Substitutions in a nanobody designed against a HIT domain protein

The target is a HIT domain-containing protein from Candidatus Lokiarchaeota, or possibly one domain of it: MQALGKIEYVQGKKRPDVDCILCAIKDDDKRVINLKYYEDDLIFIILNLYPYNPAHSMIIPNRHIFKFTDLTKDEIQRIFRAVQGLQNLIGDIYNPRGYNIGFNQGNAGASIPHLHCHLVPRYGTELGFIDIVGETRVVPEGLESVKKKLENNIQNFLNKQFFESF

The starting nanobody, numbered sequentially rather than by an antibody scheme, is: QVQLQESGGGLVQPGGSLRLSCAASGRTSSNDLMSWFRQAPGKEREFVAVAPGGGGDTFYADSVQGRFTVSRDDAKNTVYLQMNSLKPEDTAVYYCAIMEPSDVFGYFDYWGQGTQVTVSA

Predicted complex (target, then binder):
Amino acid sequence: MQALGKIEYVQGKKRPDVDCILCAIKDDDKRVINLKYYEDDLIFIILNLYPYNPAHSMIIPNRHIFKFTDLTKDEIQRIFRAVQGLQNLIGDIYNPRGYNIGFNQGNAGASIPHLHCHLVPRYGTELGFIDIVGETRVVPEGLESVKKKLENNIQNFLNKQFFESF
Amino acid sequence: QVQLQESGGGLVQPGGSLRLSCAASGRTSSNDLMSWFRQAPGKEREFVAVAPGGGGDTFYADSVQGRFTVSRDDAKNTVYLQMNSLKPEDTAVYYCAIMEPSDVFGYFDYWGQGTQVTVSA
Repeated sequence: MQALGKIEYVQGKKRPDVDCILCAIKDDDKRVINLKYYEDDLIFIILNLYPYNPAHSMIIPNRHIFKFTDLTKDEIQRIFRAVQGLQNLIGDIYNPRGYNIGFNQGNAGASIPHLHCHLVPRYGTELGFIDIVGETRVVPEGLESVKKKLENNIQNFLNKQFFESF
Repeated sequence: QVQLQESGGGLVQPGGSLRLSCAASGRTSSNDLMSWFRQAPGKEREFVAVAPGGGGDTFYADSVQGRFTVSRDDAKNTVYLQMNSLKPEDTAVYYCAIMEPSDVFGYFDYWGQGTQVTVSA
């Protein structure tokens, strides 16, 4: 039987070290892989570990909530202003051809119940054909390098979005 | 069902090197995350290094960056941890873990029993 605080954990043969991976990342818990590169009083932002879409990021409310409808006005504004700023930053560094922005909730593809907004840069067919041609490397740049570039530049891009004209 | 067997631990002097191995048996995928964790006496288990599948790049905890190198041999279903410039603070039981891909990483599905690494004069 699961405790109430663990009901959102994916069922199966998994043994969780922490109740919520995203809360653990917010708290800088050393038990988890932590690719966080921004945080403030309402949100934090992490880099996706999987290599197929460079700079694929997740913008996450600090509160442990599960549904898009649980977001407050301030959280909605903070999340989407962060998406605006981050999209400009990623565009400046990587010049993707487009973006997918959205939430997976519940059994519609979320592996973690804690609500998270995906920002997925898209680079076209080259990334798809890398898997067909190559047997190994599909990411042109290492995760540590991507994380440092985003981390070092993100504050300037977010300040423009957060502090302009309200 | 996946089973993991670590090997290569031992006693080493400060500044020395060790190479850990973890052989996976059972059904695995080249797209799985293969990772190393460690637990020192009296402390919680902590992340050390991860080797993503699918040609992804490696990632390390700050405490081992530049000293440890994780690698994998998918033909042998084996992940390795090369540990250089070892310090007494690296003394721990080292665990190998595997996670299936997901939209958010960090819940590892399978764990080994661990191998002891001791760094002392």

However plausible, the structures and binding effects described here are computed predictions, not measurements.

1. N31E+D109I is expected to reduce affinity sharply relative to the starting design. Originally, binder Asn31 in CDR1 only grazes target Tyr52, and binder Asp109 in CDR3 lies at the edge of target Lys13 and Lys14. The mutant cannot be placed reliably on the target. Losing a negative charge near the lysines may contribute, but such faint contacts do not explain so large an effect.

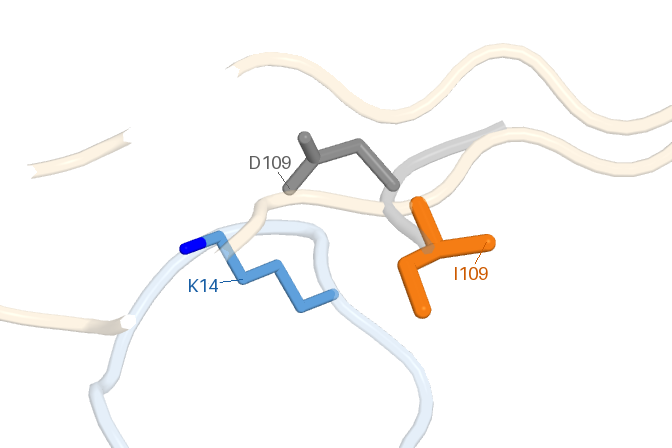
D109I near target Lys14, with the mutant laid onto the earlier pose; the old side chain is gray, the new one orange and target residues blue. Each close-up shows one of several predicted models, with close polar atoms joined by dashes; some don't hold up in repeat predictions, and the text doesn't count them.

2. L33I+G55A is predicted to diminish binding. Binder Leu33 in CDR1 rests against target Leu49 and Tyr50, whereas isoleucine meets target Tyr9 in a different pose. In CDR2, Ala55 loses the glycine's faint touch on target Val138. A side chain branched close to the backbone may fit the Leu49 patch less well, though either substitution could be responsible.

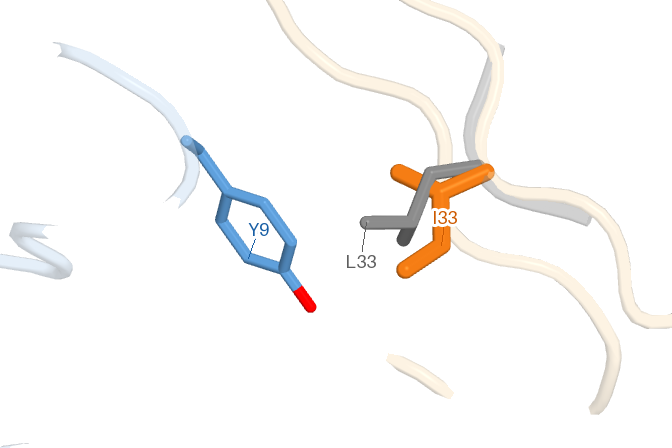
L33I and target Tyr9, with the old binder laid onto the new pose.

3. Y107S+F108R, both in CDR3, is expected to hurt badly. Binder Tyr107 lies against target Tyr9, Pro16, Ile21 and Ile112 and hydrogen-bonds to the Asp19 backbone, while binder Phe108 covers target Ile33. No dependable pose emerges for the mutant. A small serine and a charged arginine are probably poor replacements for rings on this largely nonpolar surface.

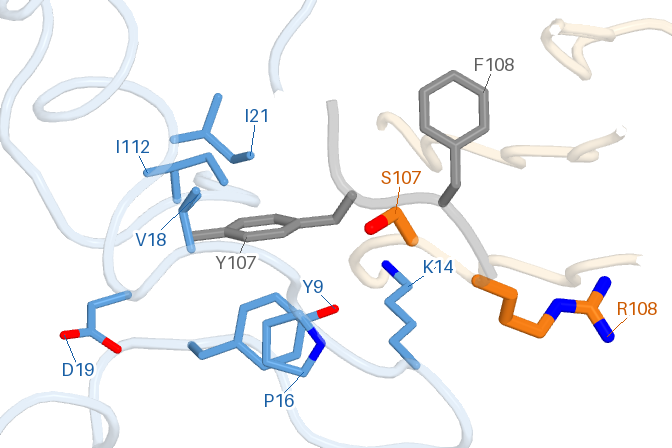
Y107S+F108R laid onto the earlier pose, near target Tyr9, Pro16, Asp19, Ile21 and Ile112.

4. The G55L+D109G mutant is expected to have reduced affinity. Binder Leu55 finds no lasting partner, while binder Gly109 forms a backbone-to-backbone hydrogen bond with target Lys13. The nanobody also sits differently, so the new bond is not simply an addition to the old interface.

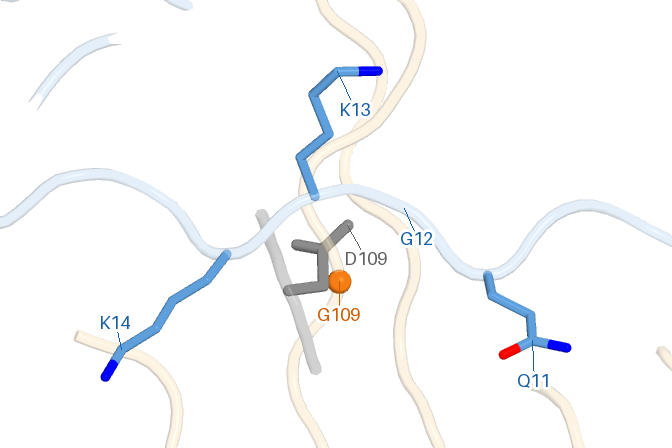
D109G beside target Gln11, Gly12, Lys13 and Lys14.

5. With D57P+F105P, predicted binding is about unchanged. In CDR2, Pro57 keeps the aspartate's contact with target Gly142 and adds Pro51, Pro140 and Leu143. In CDR3, Phe105 had touched target Ile33, Leu35, Asn48 and Leu49, of which proline retains only Leu49. Gains and losses may cancel, and the starting design remains the running best.

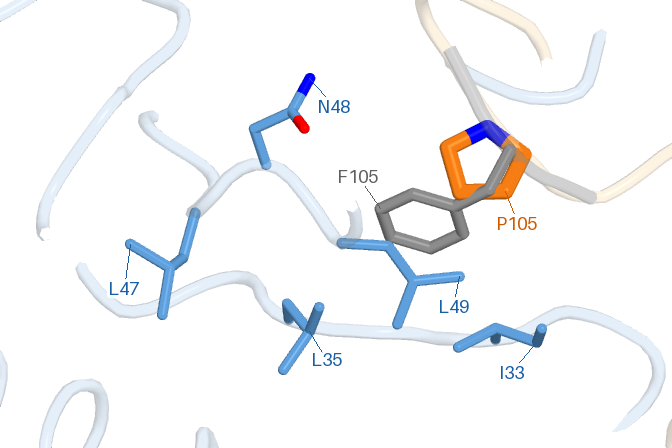
F105P among target Ile33, Leu35, Asn48 and Leu49.

6. D57S+F105Y is expected to hurt. Binder Ser57 lets go of target Gly142. In a changed pose, binder Tyr105 lies against target Ile25, Ile33, Ile46 and Leu49 and hydrogen-bonds to the Leu35 backbone. The tyrosine looks well accommodated locally, so the cost may come from the repositioning or from the lost CDR2 contact.

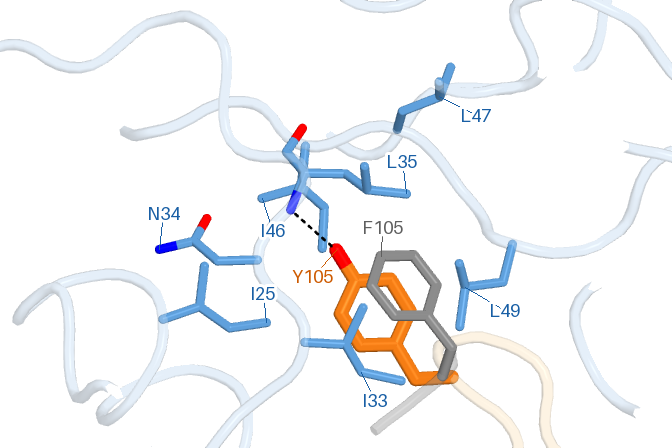
F105Y with target Ile25, Ile33, Leu35, Ile46 and Leu49.

7. N31E+F105P is predicted to boost binding, and both substitutions enter the running best. Binder Glu31 has no steady partner, and binder Pro105 again keeps only target Leu49. Binder Asp103 and Val104 also lose hydrogen bonds to target Ser111, so the contacts do not explain the gain. Proline may hold CDR3 in a useful shape, but it gave no net benefit in mutant 5, and its effect cannot be separated from that of Glu31.

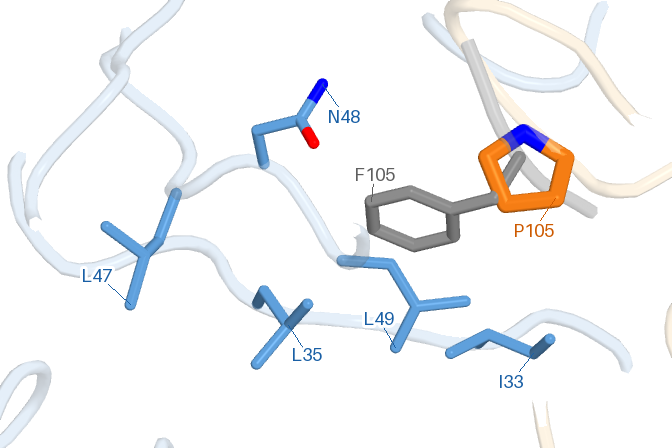
F105P beside target Ile33, Leu35, Asn48 and Leu49.

8. Added to this new running best, G56I+D57E is expected to reduce affinity. Binder Ile56 settles against target Pro51, which glycine only brushed. However, the longer acid at binder position 57 hydrogen-bonds to the backbone of target Gly142 instead of Leu143, and binder Pro52 leaves target Leu49. The extra bulk may nudge CDR2 out of place.

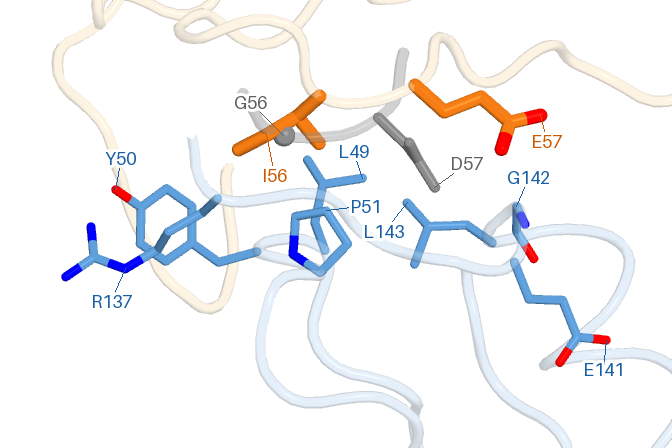
G56I+D57E near target Leu49, Pro51, Gly142 and Leu143.

9. S102T+F108L is predicted to diminish binding greatly. Binder Thr102 gains contact with target Ser111, but binder Leu108 gives up the phenylalanine's hold on target Ile33 and merely skims Pro16. The salt bridge from binder Glu44 to target Arg31 also disappears. As in mutant 3, removing the ring at 108 is a plausible cause, although neither mutant isolates it.

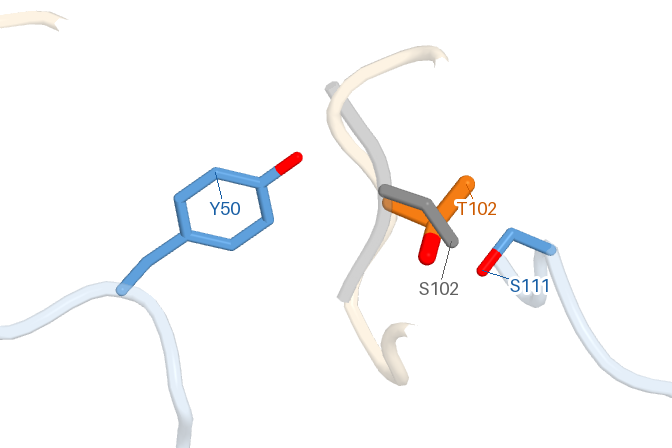
S102T with target Tyr50 and Ser111.

10. D57G+V104I is expected to enhance affinity, and the pair is carried forward. Binder Val104 sits among target Leu22, Met58 and Ile112; isoleucine keeps these and also reaches Ile46 and His116. Its extra carbon probably fills this mostly hydrophobic pocket more completely. Binder Gly57 gives up the hydrogen bond to the target Leu143 backbone, yet shedding a charge or freeing the loop may contribute too.

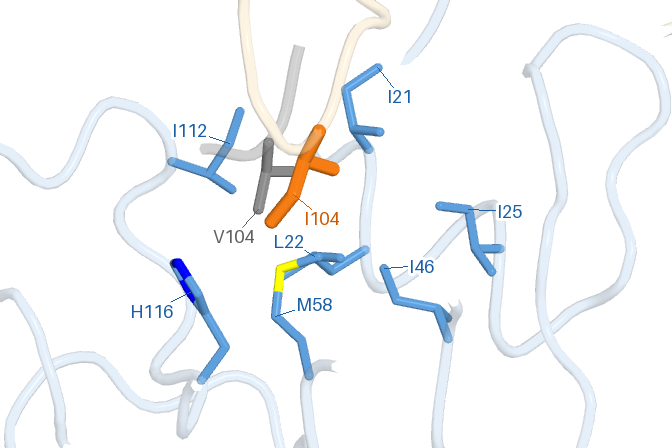
V104I among target Leu22, Ile46, Met58, Ile112 and His116.

11. S102G+D109I is expected neither to help nor to hurt appreciably, and is not kept. Binder Gly102 remains marginal to the interface. Where binder Asp109 leaned on target Lys14, isoleucine makes a main-chain hydrogen bond with it and touches Pro16. Binder Glu100 gains a salt bridge to target Lys13, but binder Asp103 loses its hydrogen bond to target Asn48, perhaps an even trade.

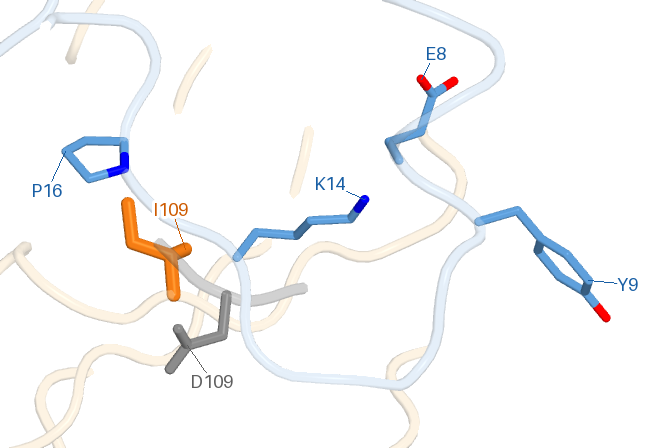
D109I with target Glu8, Tyr9, Lys14 and Pro16.

12. G57D+D109I is expected to reduce affinity severely. It restores the binder's original Asp57 and removes the aspartate resting on target Lys14, leaving no trustworthy pose. Asp57 was present in earlier running bests and Ile109 was tolerated in mutant 11, so their effects seem to depend on the surrounding sequence. The contacts offer no clear explanation.

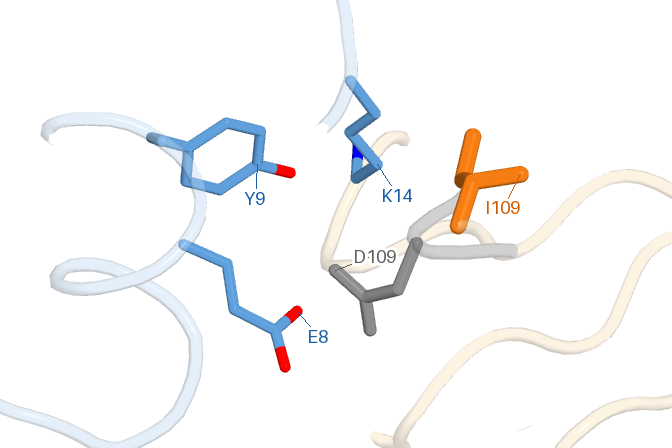
D109I laid onto the earlier pose, near target Glu8, Tyr9 and Lys14.

13. Binding is predicted to diminish steeply with F59L+P105E. Binder Phe59 in CDR2 spans target Ile33, Asn34, Leu35, Leu143 and Glu144, whereas leucine reaches only Leu35 and Glu144. Binder Glu105 trades target Ile33 for Asn48 and brings a charge beside Leu49. The pose shifts, and binder Val50 and Pro52 leave target Leu49. Both substitutions probably weaken the cover over this nonpolar patch.

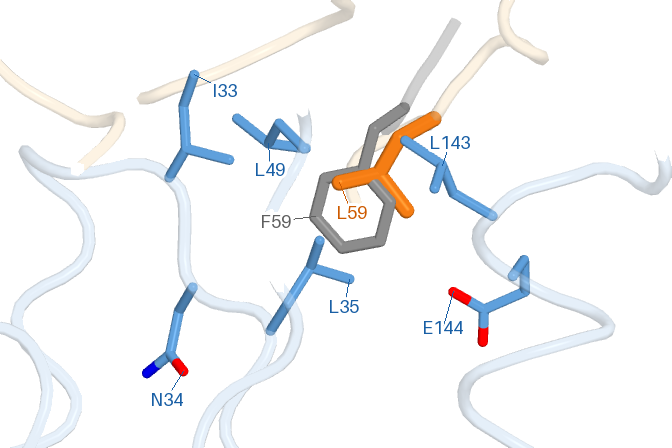
F59L with target Ile33, Asn34, Leu35, Leu143 and Glu144.

14. F108Y+D109L is expected to hurt. Binder Tyr108 lies against target Lys13 rather than Ile33, and binder Leu109 forms a backbone hydrogen bond with target Lys14. As the nanobody shifts, its Phe59 loses target Leu143. The added hydroxyl may draw the ring away from its nonpolar partner, suggesting that an aromatic ring alone is not enough, though Leu109 may share the blame.

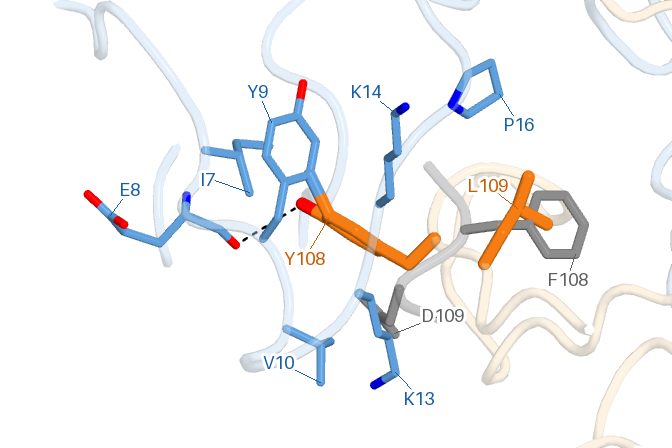
F108Y+D109L near target Tyr9, Lys13, Lys14 and Pro16.

15. Y107K+D109G is expected to reduce affinity greatly. Binder Tyr107 fits against target Pro16, Ile21 and Ile112 and hydrogen-bonds to the backbones of Asp19 and Ile21. Lysine replaces all this with a bond to the target Ser111 backbone, while binder Gly109 scarcely reaches target Lys14 and the pose slips. Together with mutant 3, this suggests that tyrosine anchors the loop through both ring and hydroxyl.

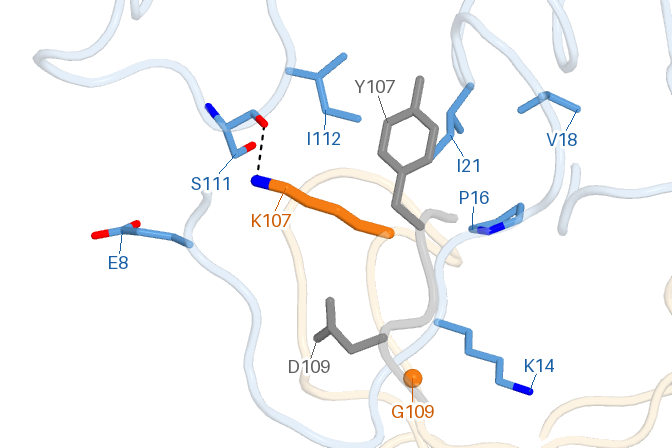
Y107K+D109G with target Lys14, Pro16, Ile21, Ser111 and Ile112.

16. L33I+S102W is predicted to diminish binding by a wide margin. Binder Ile33 keeps target Leu49 but loses Tyr50, and binder Trp102 presses on target Ser111, which serine hardly touched. In the shifted pose, binder Pro52 also leaves target Tyr50. Tryptophan may be too bulky here, and both mutants containing L33I lose that position's contact with the tyrosine.

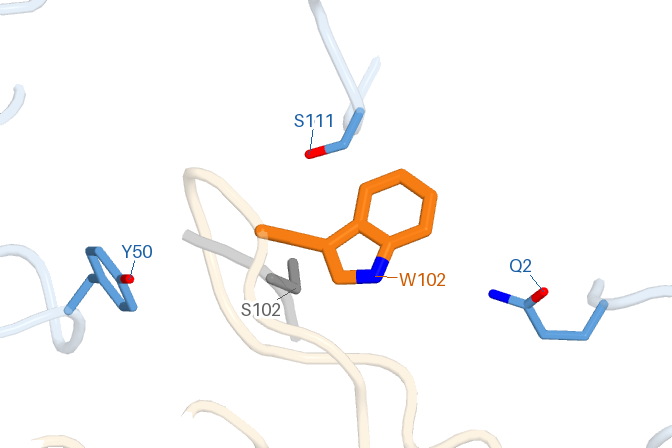
S102W with target Gln2, Tyr50 and Ser111.

17. The double reversion I104V+P105F is expected to reduce affinity. Binder Val104 no longer reaches target Ile46, while binder Phe105 adds target Ile25 and Leu35 to the proline's partners. Binder Asp103 switches its hydrogen bonding from target Asn48 to Ser111 and His116. The result supports Ile104 and Pro105 as a pair, even though phenylalanine touches more of the target.

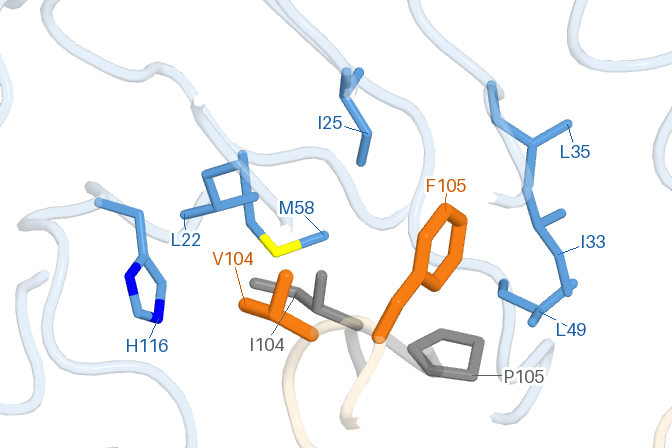
I104V+P105F among target Leu22, Ile25, Ile33, Leu35, Leu49 and Met58.

18. G53K+P105R is expected to hurt severely. In CDR2, Lys53 finds no stable partner where glycine skirted target Tyr50 and Tyr52. Binder Arg105 abandons target Ile33 and Leu49 and only brushes Ser111 and Ile112. The pose moves, taking binder Val50 and Pro52 off target Leu49. As with glutamate in mutant 13, a charge at 105 seems ill suited to this hydrophobic surface.

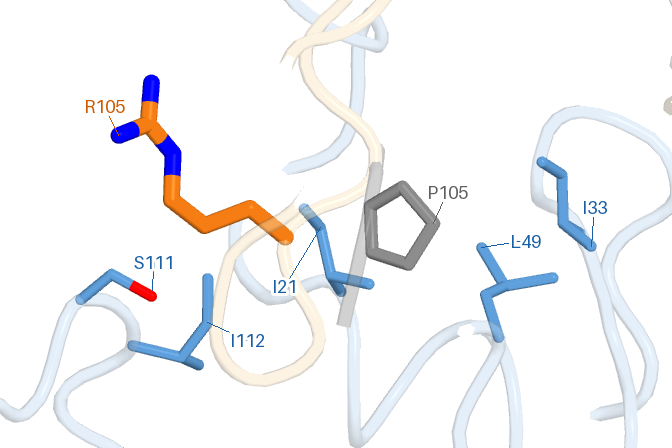
P105R with target Ile33, Leu49, Ser111 and Ile112.

The best design overall is mutant 10, which carries N31E+D57G+V104I+F105P. It is predicted to bind far better than the starting nanobody, with moderate confidence in the modelled interface. Its sequence is: QVQLQESGGGLVQPGGSLRLSCAASGRTSSEDLMSWFRQAPGKEREFVAVAPGGGGGTFYADSVQGRFTVSRDDAKNTVYLQMNSLKPEDTAVYYCAIMEPSDIPGYFDYWGQGTQVTVSA

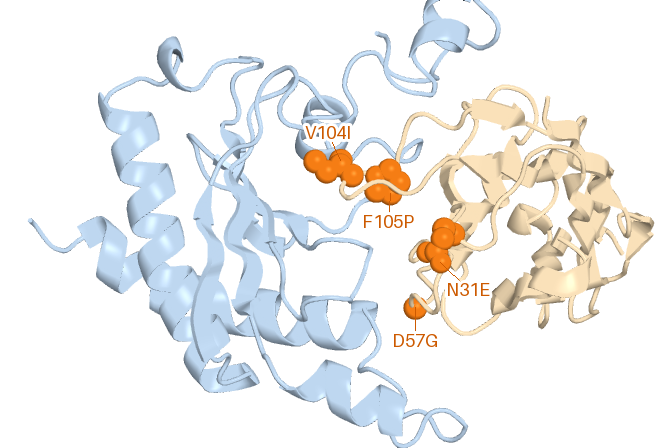
The final complex, with the target pale blue, the binder pale orange and side chains that differ from the start as orange spheres.

The predictions favor a binder that covers this target's nonpolar surfaces with closely fitting side chains. In CDR3, that means isoleucine at 104 for the pocket around target Leu22, Ile46 and Met58, paired with a compact proline at 105 against target Ile33 and Leu49. It also means tyrosine at 107, bonded to the target backbone at Asp19 and Ile21, and phenylalanine at 108 on target Ile33. From the other loops, binder Leu33, Val50, Pro52 and the aromatic Phe59 cover the patch formed by target Ile33, Leu35, Leu49 and Tyr50.

Polar contacts complete the model, although these positions were never varied: binder Asp103 hydrogen-bonds to target Asn48, and framework Glu44 and Arg45 form salt bridges with target Arg31 and Asp17, respectively.

Because substitutions came in pairs, preferences at single positions remain inferences. With that caution, the predictions favor avoiding charge at binder position 105, added bulk at 102 or at the CDR2 glycines 53, 55 and 56, and replacement of Leu33, Phe59, Tyr107 or Phe108. They also favor preserving the pose, since every mutant that moves it is expected to bind less well, whatever new contacts it makes.